The target is a cupin domain-containing protein from Bradyrhizobium.

Target sequence: MRRFVVGNDGGGRSDVLAVDDISDLPHLGFNVFGRDLWITHETPADLSCSRDPTVGAPIQHEPPDGGTVFRVVRFRPNPEPHSAAEVEAMHRSIQSVHVPSREEIERAKHSSMHKTDTLNYFMIASGQVWMLTEGRDVLLQAGDVVVQNGGMHGWRNDGPDDCVLVGVLVDGKVSA

Starting design, a minibinder: MSEAEFLGLPDDASEDEQREAALRRAREEGVSPESAEDLFVLFRMFQREEGGDPETSFAALVERLRRRR

Here is the predicted structure of the unmutated complex.
Amino acid sequence: MRRFVVGNDGGGRSDVLAVDDISDLPHLGFNVFGRDLWITHETPADLSCSRDPTVGAPIQHEPPDGGTVFRVVRFRPNPEPHSAAEVEAMHRSIQSVHVPSREEIERAKHSSMHKTDTLNYFMIASGQVWMLTEGRDVLLQAGDVVVQNGGMHGWRNDGPDDCVLVGVLVDGKVSA
Amino acid sequence: MSEAEFLGLPDDASEDEQREAALRRAREEGVSPESAEDLFVLFRMFQREEGGDPETSFAALVERLRRRR
């Protein structure tokens, strides 16, 4: 898997400015492996492409305030569920703004249930995965696309293969 | 290498013994006491879920959790 970065060179012409091998995905916790592909810190985005914003960035679940994160995630098959202590430790380790309480974890239909104040756009690139909501669960397959307007959701890969998901998390707000 | 072997423990070491060894090692690497508990929970989970080299997994968790606090 490769990441191509396109932008304008010093002469104002479009070009491929970088190509990177991103096949090695760090373990984030549970059965989840992933990395950030790009990060923006404002909207409208700064298109200067002066440096790679992912270099030296700390692991952070949510995008920057007013910004976005482009991310790839791989879900390995997992017989789960995870304990409350594991859920808390994982969320703290990726600096989630919302670390679920013990009560929320115990009530959740699955230990992967979580929420962010983000608008999420993503596509299943390969394999399949159950998308869990507080209502329906849906089996997503390669080529399926999803819009999430925040809200509690989870991921369950019943196997036998890995699932790869690509998406953008857009910093959002919840109106009263 | 097994988790116990990485921690310098016999293969039949109790979970409590493994925990104490991991916490001590994390603190020696500059992880706060509170974050060291999270590190042990995640280390056990990473080994269970991924099964990779415990030295590499532990080092990655130290780096992640040390920067947090």
């Amino acid at each position: 898997m490769r990441r191509f970065v396109v932008g304008n060179d010093g002469g104002g012409r479009s070009d491929v400015l970088a190509v990177d091998d991103i096949s090695d995905l760090p373990h984030l916790g549970f059965n989840v492996f992933g990395r950030d592909l790009w990060i923006t810190h404002e909207t409208p985005a700064d298109l200067s492409c002066s440096r790679d914003p992912t270099v030296g960035a700390p692991i952070q679940h949510e995008p920057p305030d007013g910004g976005t994160v482009f991310r790839v995630v791989r879900f390995r098959p997992n017989p789960e569920p995870h304990s409350a202590a594991e859920v808390e430790a994982m969320h703290r380790s990726i600096q989630s703004v919302h670390v679920p309480s013990r009560e929320e974890i115990e009530r959740a239909k699955h230990s992967s249930m979580h929420k962010t104040d983000t608008l999420n756009y993503f596509m299943i690139a390969s394999g399949q995965v159950w998308m869990l909501t507080e209502g329906r669960d849906v089996l997503l397959q390669a080529g399926d696309v999803v819009v999430q307007n925040g809200g509690m959701h989870g991921w369950r890969n019943d196997g036998p293969d890995d699932c790869v998901l690509v998406g953008v998390l857009v910093d959002g707000k919840v109106s009263a | 290498m097994s988790e116990a072997e990485f921690l310098g423990l016999p293969d039949d070491a109790s979970e409590d013994e493994q925990r104490e060894a991991a916490l001590r090692r994390a603190r020696e690497e500059g992880v706060s006491p509170e974050s060291a508990e999270d590190l042990f929970v995640l280390f056990r989970m990473f080994q269970r879920e991924e099964g990779g080299d415990p030295e590499t997994s532990f080092a990655a968790l130290v780096e992640r959790l040390r920067r947090r606090r």

Nothing here rests on measured binding: every structure and outcome is a prediction.

## Candidate 1

The binder takes serine in place of Asp38, arginine in place of Glu49 and proline in place of Glu50, all in its third helix. On the target, Asp38 touches Ala89 and forms a salt bridge with Arg92, Glu49 hydrogen-bonds to His82, and Glu50 hydrogen-bonds to His27 beside Phe33. Do these swaps hurt or help predicted binding?

They hurt badly, leaving no reliable placement on the target. Losing the acidic groups may matter, and proline tends to disrupt helices.

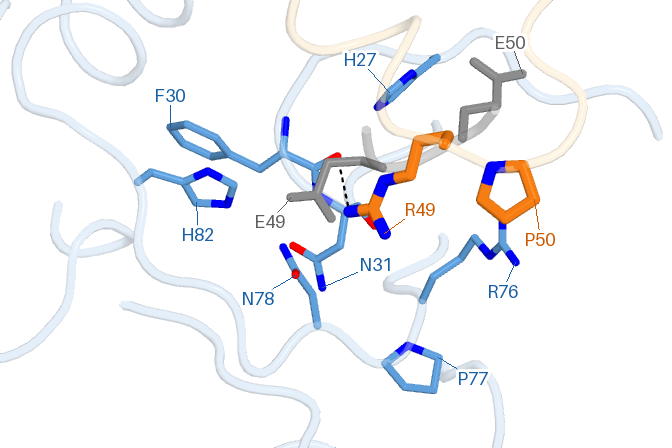
Arginine at binder position 49 and proline at 50 near target His27 and His82, with old side chains gray, new ones orange and target residues blue. Dashes in these pictures mark polar contacts in a single prediction; only those that persist from model to model count as bonds in the text.

## Candidate 2

The binder's Leu42 rests against Ala89 and Met90 in a target helix, while Glu49 and Glu50 bond to target histidines. With lysine in place of Leu42, alanine in place of Glu49 and leucine in place of Glu50, is binding predicted to be stronger?

No, it appears far weaker, and the binding arrangement is uncertain. Lysine probably suits that nonpolar patch poorly, and alanine's side chain cannot hydrogen-bond.

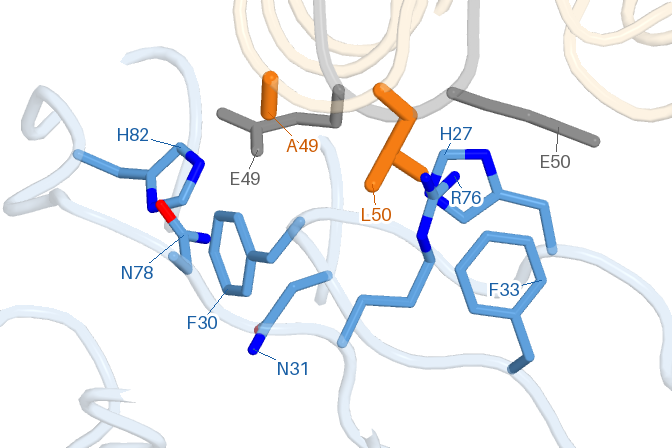
Alanine at binder position 49 and leucine at 50, laid onto the earlier pose, near target His27, Phe33 and His82.

## Candidate 3

This candidate has serine in place of Asp38, the partner of target Arg92, and tyrosine in place of both Arg64 and Leu65 in the binder's fourth helix. Both touch target Ser93; Arg64 also hydrogen-bonds to it and to the backbone of target His27 and Leu28, and contacts Leu28 and Ile59. Will the target be bound less tightly?

Yes, far less tightly in the prediction, with no dependable fit. Tyrosine probably cannot reproduce arginine's spread of hydrogen bonds, though the blame may be shared.

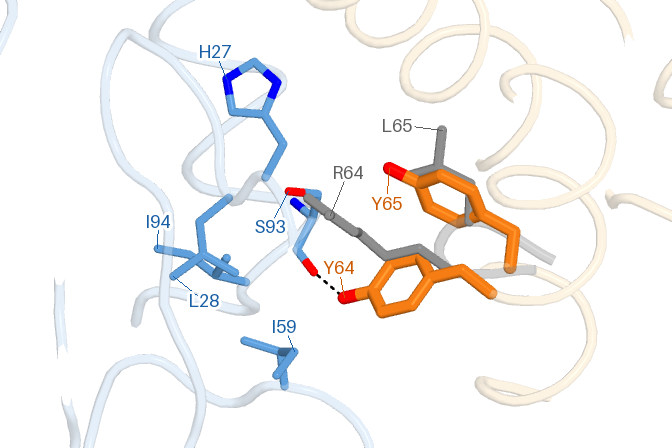
Tyrosines at binder positions 64 and 65 near target His27, Leu28 and Ser93.

## Candidate 4

The binder's Val41 touches target Glu86 and Ala89, Met45 touches target Gly29, Phe30, His82 and Glu86, and Phe46 covers the target loop from His27 to Gly29. Would methionine in place of Val41, serine in place of Met45 and asparagine in place of Phe46 improve our design?

No, it is a predicted setback. On the target, Met41 adds Ala85, but Ser45 keeps only Glu86, and Asn46 touches His27 and bonds to the Phe30 backbone. Binder Glu50 and Arg64 lose hydrogen bonds too. The smaller polar side chains probably cover the loop too thinly.

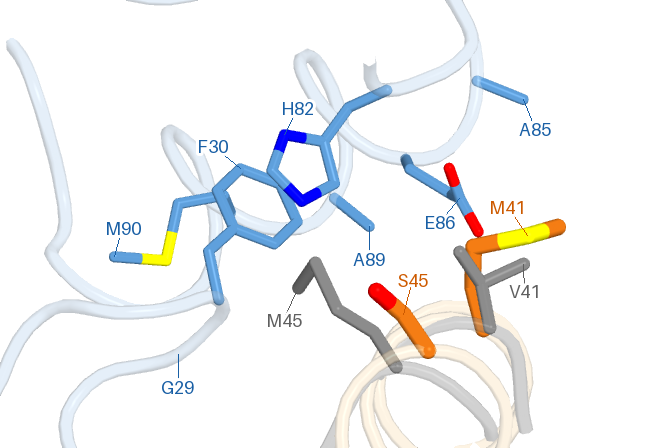
Methionine at binder position 41 and serine at 45 near target Phe30, Ala85 and Glu86.

## Candidate 5

The binder's Leu42 and Met45 lie against the target's Met90 and Phe30 respectively, while Arg68 has no lasting contact. Do valine in place of Leu42, phenylalanine in place of Met45 and glutamate in place of Arg68 make the binder less effective?

Yes, it is predicted to be much less effective, with no trustworthy complex. Shape may matter as much as greasiness: valine is shorter than leucine, and phenylalanine is stiffer than methionine.

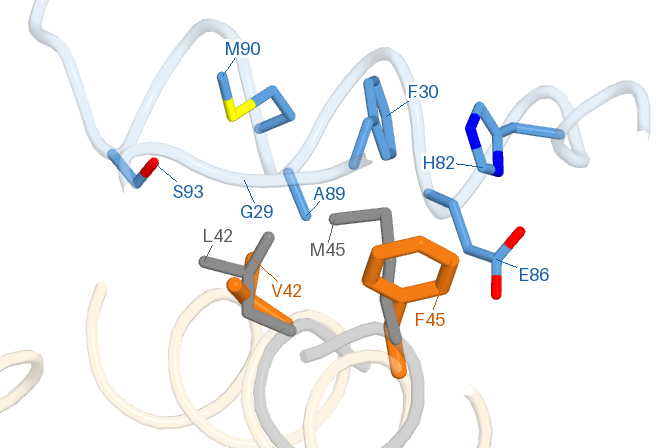
Valine at binder position 42 and phenylalanine at 45 near target Phe30, Glu86 and Met90.

## Candidate 6

The binder's Glu50 and Arg64 both hydrogen-bond to target His27, and Arg68 has no steady partner. True or false: proline in place of Glu50, leucine in place of Arg64 and alanine in place of Arg68 would outperform the best design so far?

False, the candidate is predicted to fall far short and cannot be placed with confidence. Giving up both bonds to the target's His27 is a plausible cause, as is proline's strain on the helix.

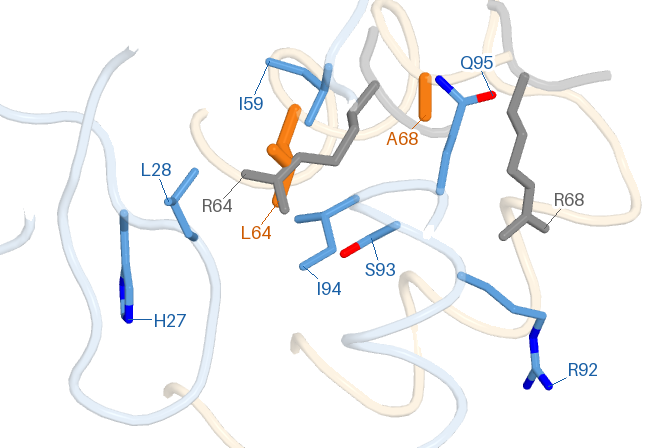
Leucine at binder position 64 and alanine at 68 near target Leu28, Ser93 and Gln95.

## Candidate 7

The binder's Glu49 bonds to target His82, Glu50 meets target His27 and Phe33, and Arg68 stays free. Do aspartate in place of Glu49, isoleucine in place of Glu50 and leucine in place of Arg68 hurt or help predicted binding?

They help, and all three are carried forward in the new best design so far. Asp49 keeps the hydrogen bond, Ile50 lies against target His27, Phe33 and Arg76, and Leu68 reaches target Gln95, although binder Met45 leaves target Gly29. Keeping the acid while adding nonpolar contact may explain the gain. Leucine at 50 was part of a losing set, however, so nonpolar character there is no guarantee.

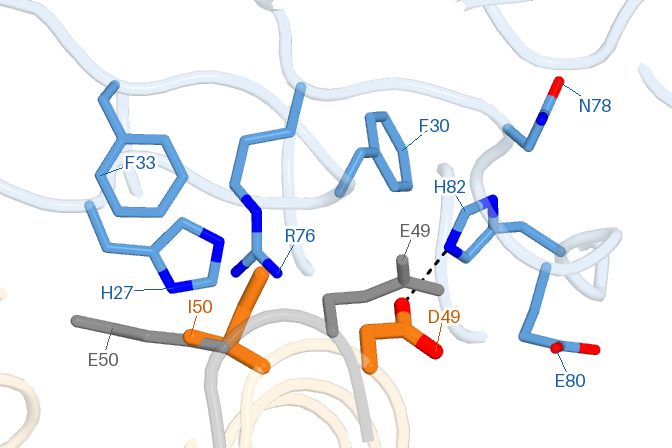
Aspartate at binder position 49 and isoleucine at 50 near target His27, Phe33, Arg76 and His82.

## Candidate 8

The binder's Asp38 and Arg48 form salt bridges with target Arg92 and Glu86 respectively, and Met45 touches target Phe30, His82 and Glu86. With tyrosine in place of Asp38, asparagine in place of Met45 and glutamine in place of Arg48, is binding predicted to be stronger?

No, it appears much weaker, with no convincing placement. Neutral replacements cannot form either salt bridge, which probably loosens the grip on the target helix.

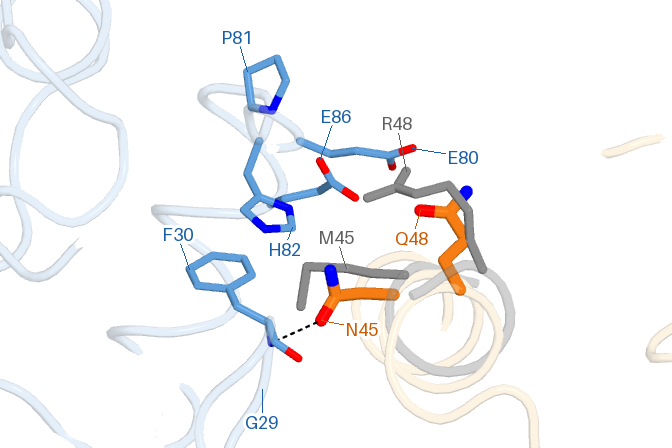
Asparagine at binder position 45 and glutamine at 48 near target Phe30, His82 and Glu86.

## Candidate 9

The binder's Met45 and Asp49 both meet target His82, while Arg64 links the target's His27 loop to Ser93. Will the target be bound less tightly with alanine in place of Met45, histidine in place of Asp49 and isoleucine in place of Arg64?

Yes, much less tightly by prediction, and the fit is unresolved. Alanine probably leaves a gap, and isoleucine offers no side-chain hydrogen bonds.

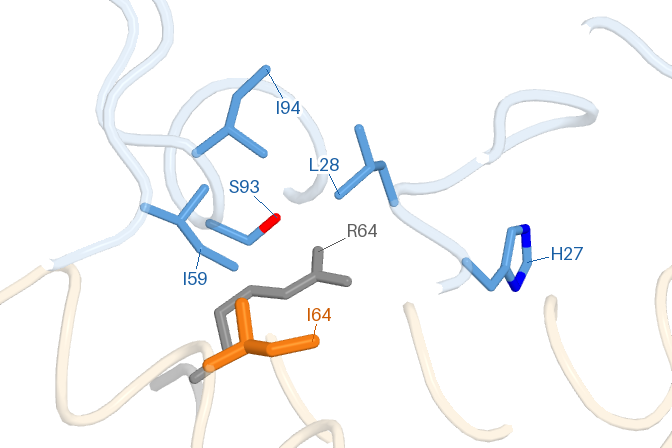
Isoleucine at binder position 64, laid onto the earlier pose, near target His27, Leu28 and Ser93.

## Candidate 10

The binder's Asp49 bonds to target His82, Ile50 touches target His27, Phe33 and Arg76, and Leu68 touches target Gln95. Would asparagine in place of Asp49, glycine in place of Ile50 and serine in place of Leu68 improve our design?

No, it is a large predicted setback. Asn49 only grazes its neighbours and Gly50 makes no lasting contact, while Ser68 still reaches Gln95. Binder Met45 and Phe46 gain contacts along the target loop, but the lost hydrogen bond and missing bulk at 50 probably outweigh them.

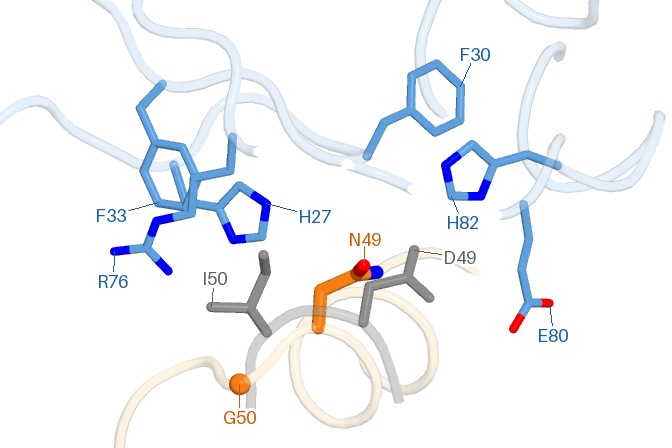
Asparagine at binder position 49 and glycine at 50 near target His27, Phe33 and His82.

## Candidate 11

The binder's Leu42 touches target Ala89 and Met90, Arg48 pairs with target Glu86, and Ile50 spans target His27, Phe33 and Arg76. Do isoleucine in place of Leu42, lysine in place of Arg48 and valine in place of Ile50 make the binder less effective?

Yes, far less effective in the prediction. Lys48 preserves the salt bridge, but Ile42 loses Met90 and Val50 keeps only Phe33. Target Ser93 gains contact with binder Leu68 but fits less closely against Arg64. Even these conservative swaps seem to cost needed reach.

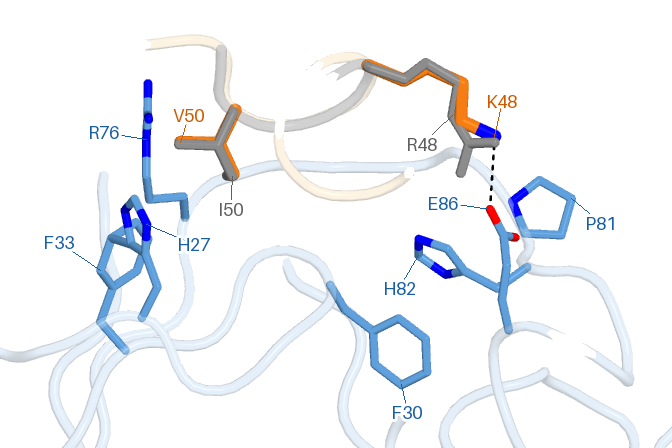
Lysine at binder position 48 and valine at 50 near target Phe33 and Glu86.

## Candidate 12

The binder's Asp49 bonds to target His82 and Arg64 to the target loop and Ser93, while the terminal Arg69 has no steady contact. True or false: arginine in place of Asp49, leucine in place of Arg64 and glutamine in place of Arg69 would outperform the best design so far?

False, it is predicted to do far worse, with no credible binding arrangement. Charge reversal at 49 and the lost bonds at 64 are the likelier causes.

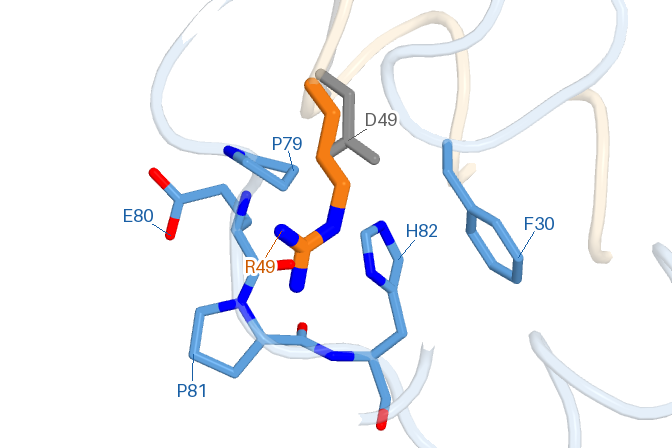
Arginine at binder position 49, laid onto the earlier pose, near target Phe30, Glu80 and His82.

## Candidate 13

The binder's Asp38 pairs with target Arg92, Phe46 covers target His27 and Gly29, and Arg64 bonds to the same loop. Do phenylalanine in place of Asp38, leucine in place of Phe46 and isoleucine in place of Arg64 hurt or help predicted binding?

They hurt greatly, and the binder's position becomes doubtful. Nonpolar bulk at 38 and 64 probably cannot make up for a salt bridge and hydrogen bonds.

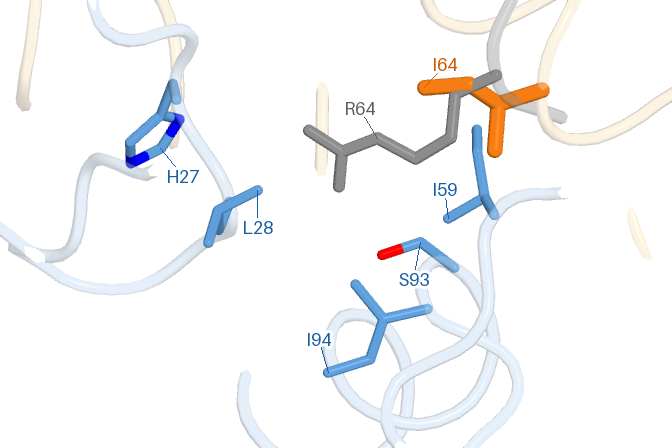
Isoleucine at binder position 64 near target Leu28, Ile59 and Ser93.

## Candidate 14

The binder's Leu42 lies against target Met90 and Phe46 against target His27 and Gly29, while Arg69 stays free. With threonine in place of Leu42, arginine in place of Phe46 and glutamate in place of Arg69, is binding predicted to be stronger?

No, it appears far weaker, with no reliable complex. Polar side chains at 42 and 46 probably spoil the nonpolar middle of the interface.

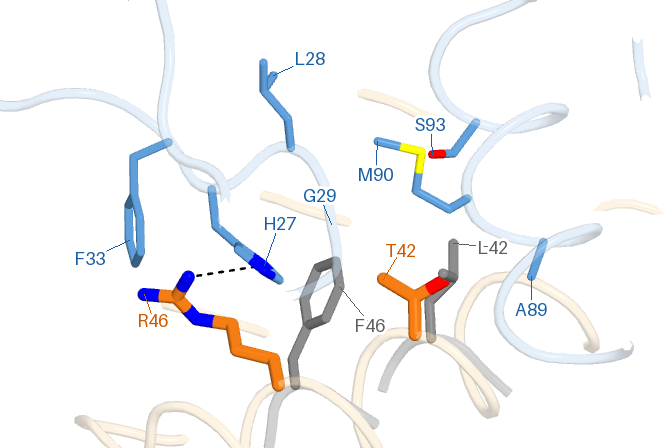
Threonine at binder position 42 and arginine at 46 near target His27, Gly29 and Met90.

## Candidate 15

The binder's Arg48, Asp49 and Arg64 make polar links to target Glu86, His82 and Ser93 respectively. Will the target be bound less tightly with lysine in place of Arg48, asparagine in place of Asp49 and alanine in place of Arg64?

Yes, the predicted loss is large and the placement uncertain. Lysine kept its salt bridge earlier, so suspicion falls more on neutralizing 49 and truncating 64.

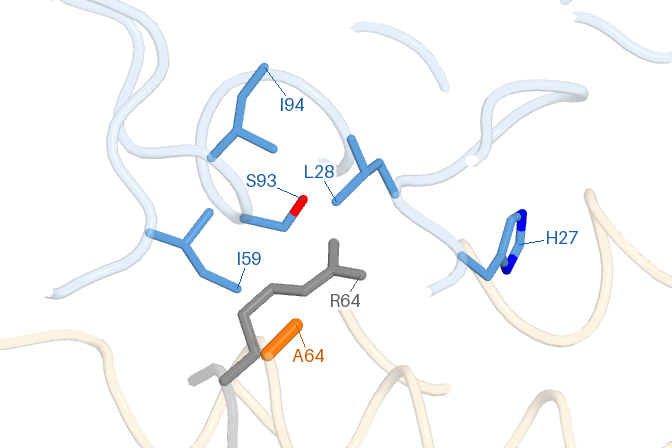
Alanine at binder position 64 near target His27, Leu28 and Ser93.

## Candidate 16

The binder's Leu42 touches target Ala89 and Met90, Phe46 covers the target's His27 loop, and Asp49 bonds to target His82. Would valine in place of Leu42, leucine in place of Phe46 and lysine in place of Asp49 improve our design?

No, it is a severe predicted setback, without a dependable fit. Two nonpolar side chains shrink and an acid becomes a base; any of these could be responsible.

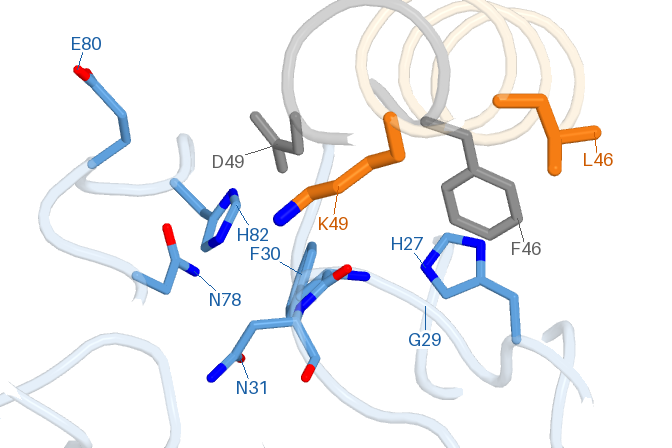
Leucine at binder position 46 and lysine at 49 near target His27, Gly29 and His82.

## Candidate 17

In the binder's fourth helix, Thr56 has no steady contact, Leu65 touches target Ser93 and Leu68 touches target Gln95. Do glutamate in place of Thr56, tyrosine in place of Leu65 and methionine in place of Leu68 make the binder less effective?

No, it is predicted to be more effective, and becomes the best design so far. Tyr65 still meets Ser93, and Met68 reaches both Ser93 and Gln95, perhaps covering the end of the target helix better. Glu56 stays free, so contacts explain no role for it. Tyr65 also appeared in candidate 3, suggesting that the trouble there came from replacing Asp38 or Arg64.

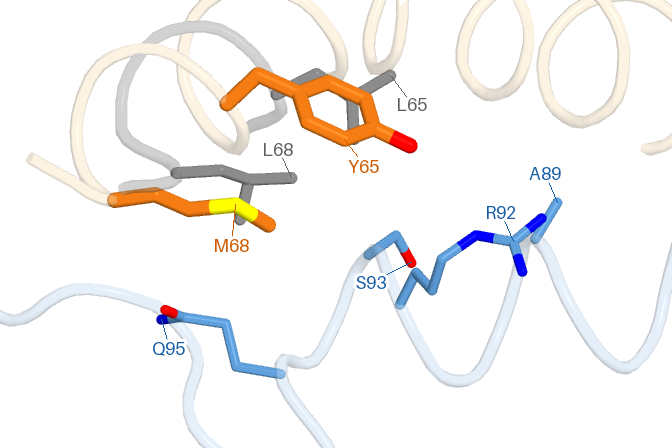
Tyrosine at binder position 65 and methionine at 68 near target Ser93 and Gln95.

## Candidate 18

The binder's Leu42 touches target Ala89 and Met90, Met45 touches target Phe30, His82 and Glu86, and Arg67 now rests against target Gly56 and Pro58. True or false: histidine in place of Leu42, leucine in place of Met45 and histidine in place of Arg67 would outperform the best design so far?

False, it is predicted to underperform by a wide margin. Leu45 keeps methionine's partners and adds Met90, but His42 loses Ala89, His67 loses its hold, and binder Phe46 leaves target Gly29. Those losses probably outweigh the gain.

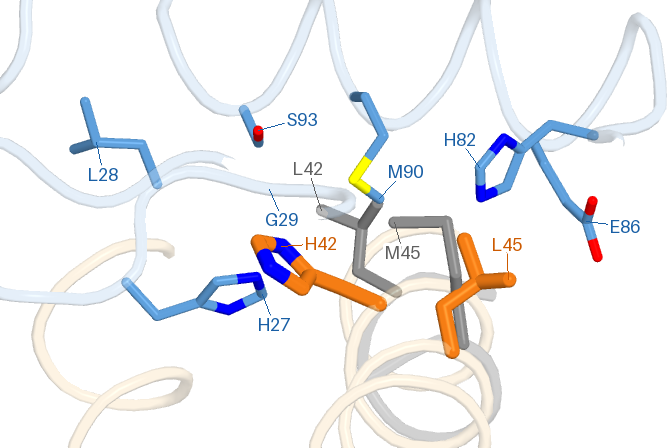
Histidine at binder position 42 and leucine at 45 near target Glu86 and Met90.

## What this target wants

The overall best is candidate 17, which carries Asp49, Ile50, Glu56, Tyr65 and Met68. It is predicted to bind far better than the starting design, with a confidently modelled interface.

Final sequence: MSEAEFLGLPDDASEDEQREAALRRAREEGVSPESAEDLFVLFRMFQRDIGGDPEESFAALVERYRRMR

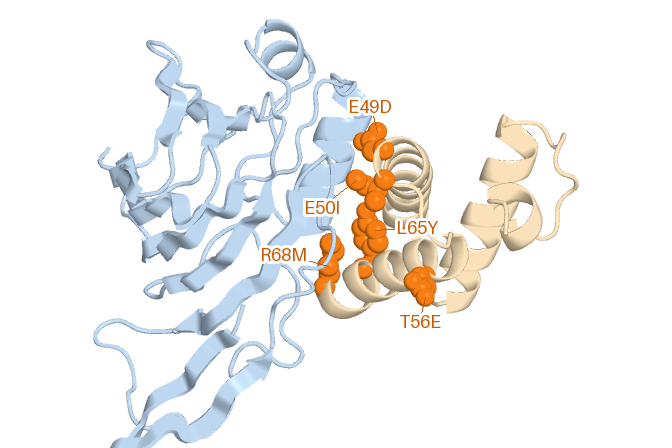
The whole final complex, with the target pale blue, the binder pale orange and side chains that differ from the start as orange spheres.

Swaps always came in groups, so each single-position preference is an inference. The predictions favor a nonpolar middle on the binder's third helix: Val41 against target Glu86 and Ala89, Leu42 against target Ala89 and Met90, flexible Met45 against target Phe30 and His82, aromatic Phe46 over target His27 and Gly29, and Ile50 against target His27 and Phe33.

Around it, they favor matched polar groups on the binder: an acid at 38 for target Arg92, a base at 48 for target Glu86, and an acid at 49 for target His82. In the fourth helix, they favor Arg64 bonding to the target's Leu28 backbone and Ser93, Arg67 beside target Gly56 and Pro58, and bulky, uncharged side chains at 65 and 68 near target Ser93 and Gln95.

The predictions argue against removing the acids at binder positions 38 and 49, shrinking the nonpolar middle or making it polar, and putting proline or glycine at 50. Replacing Leu42 or Arg64 looks especially risky, since every candidate that does so is predicted to bind far more weakly.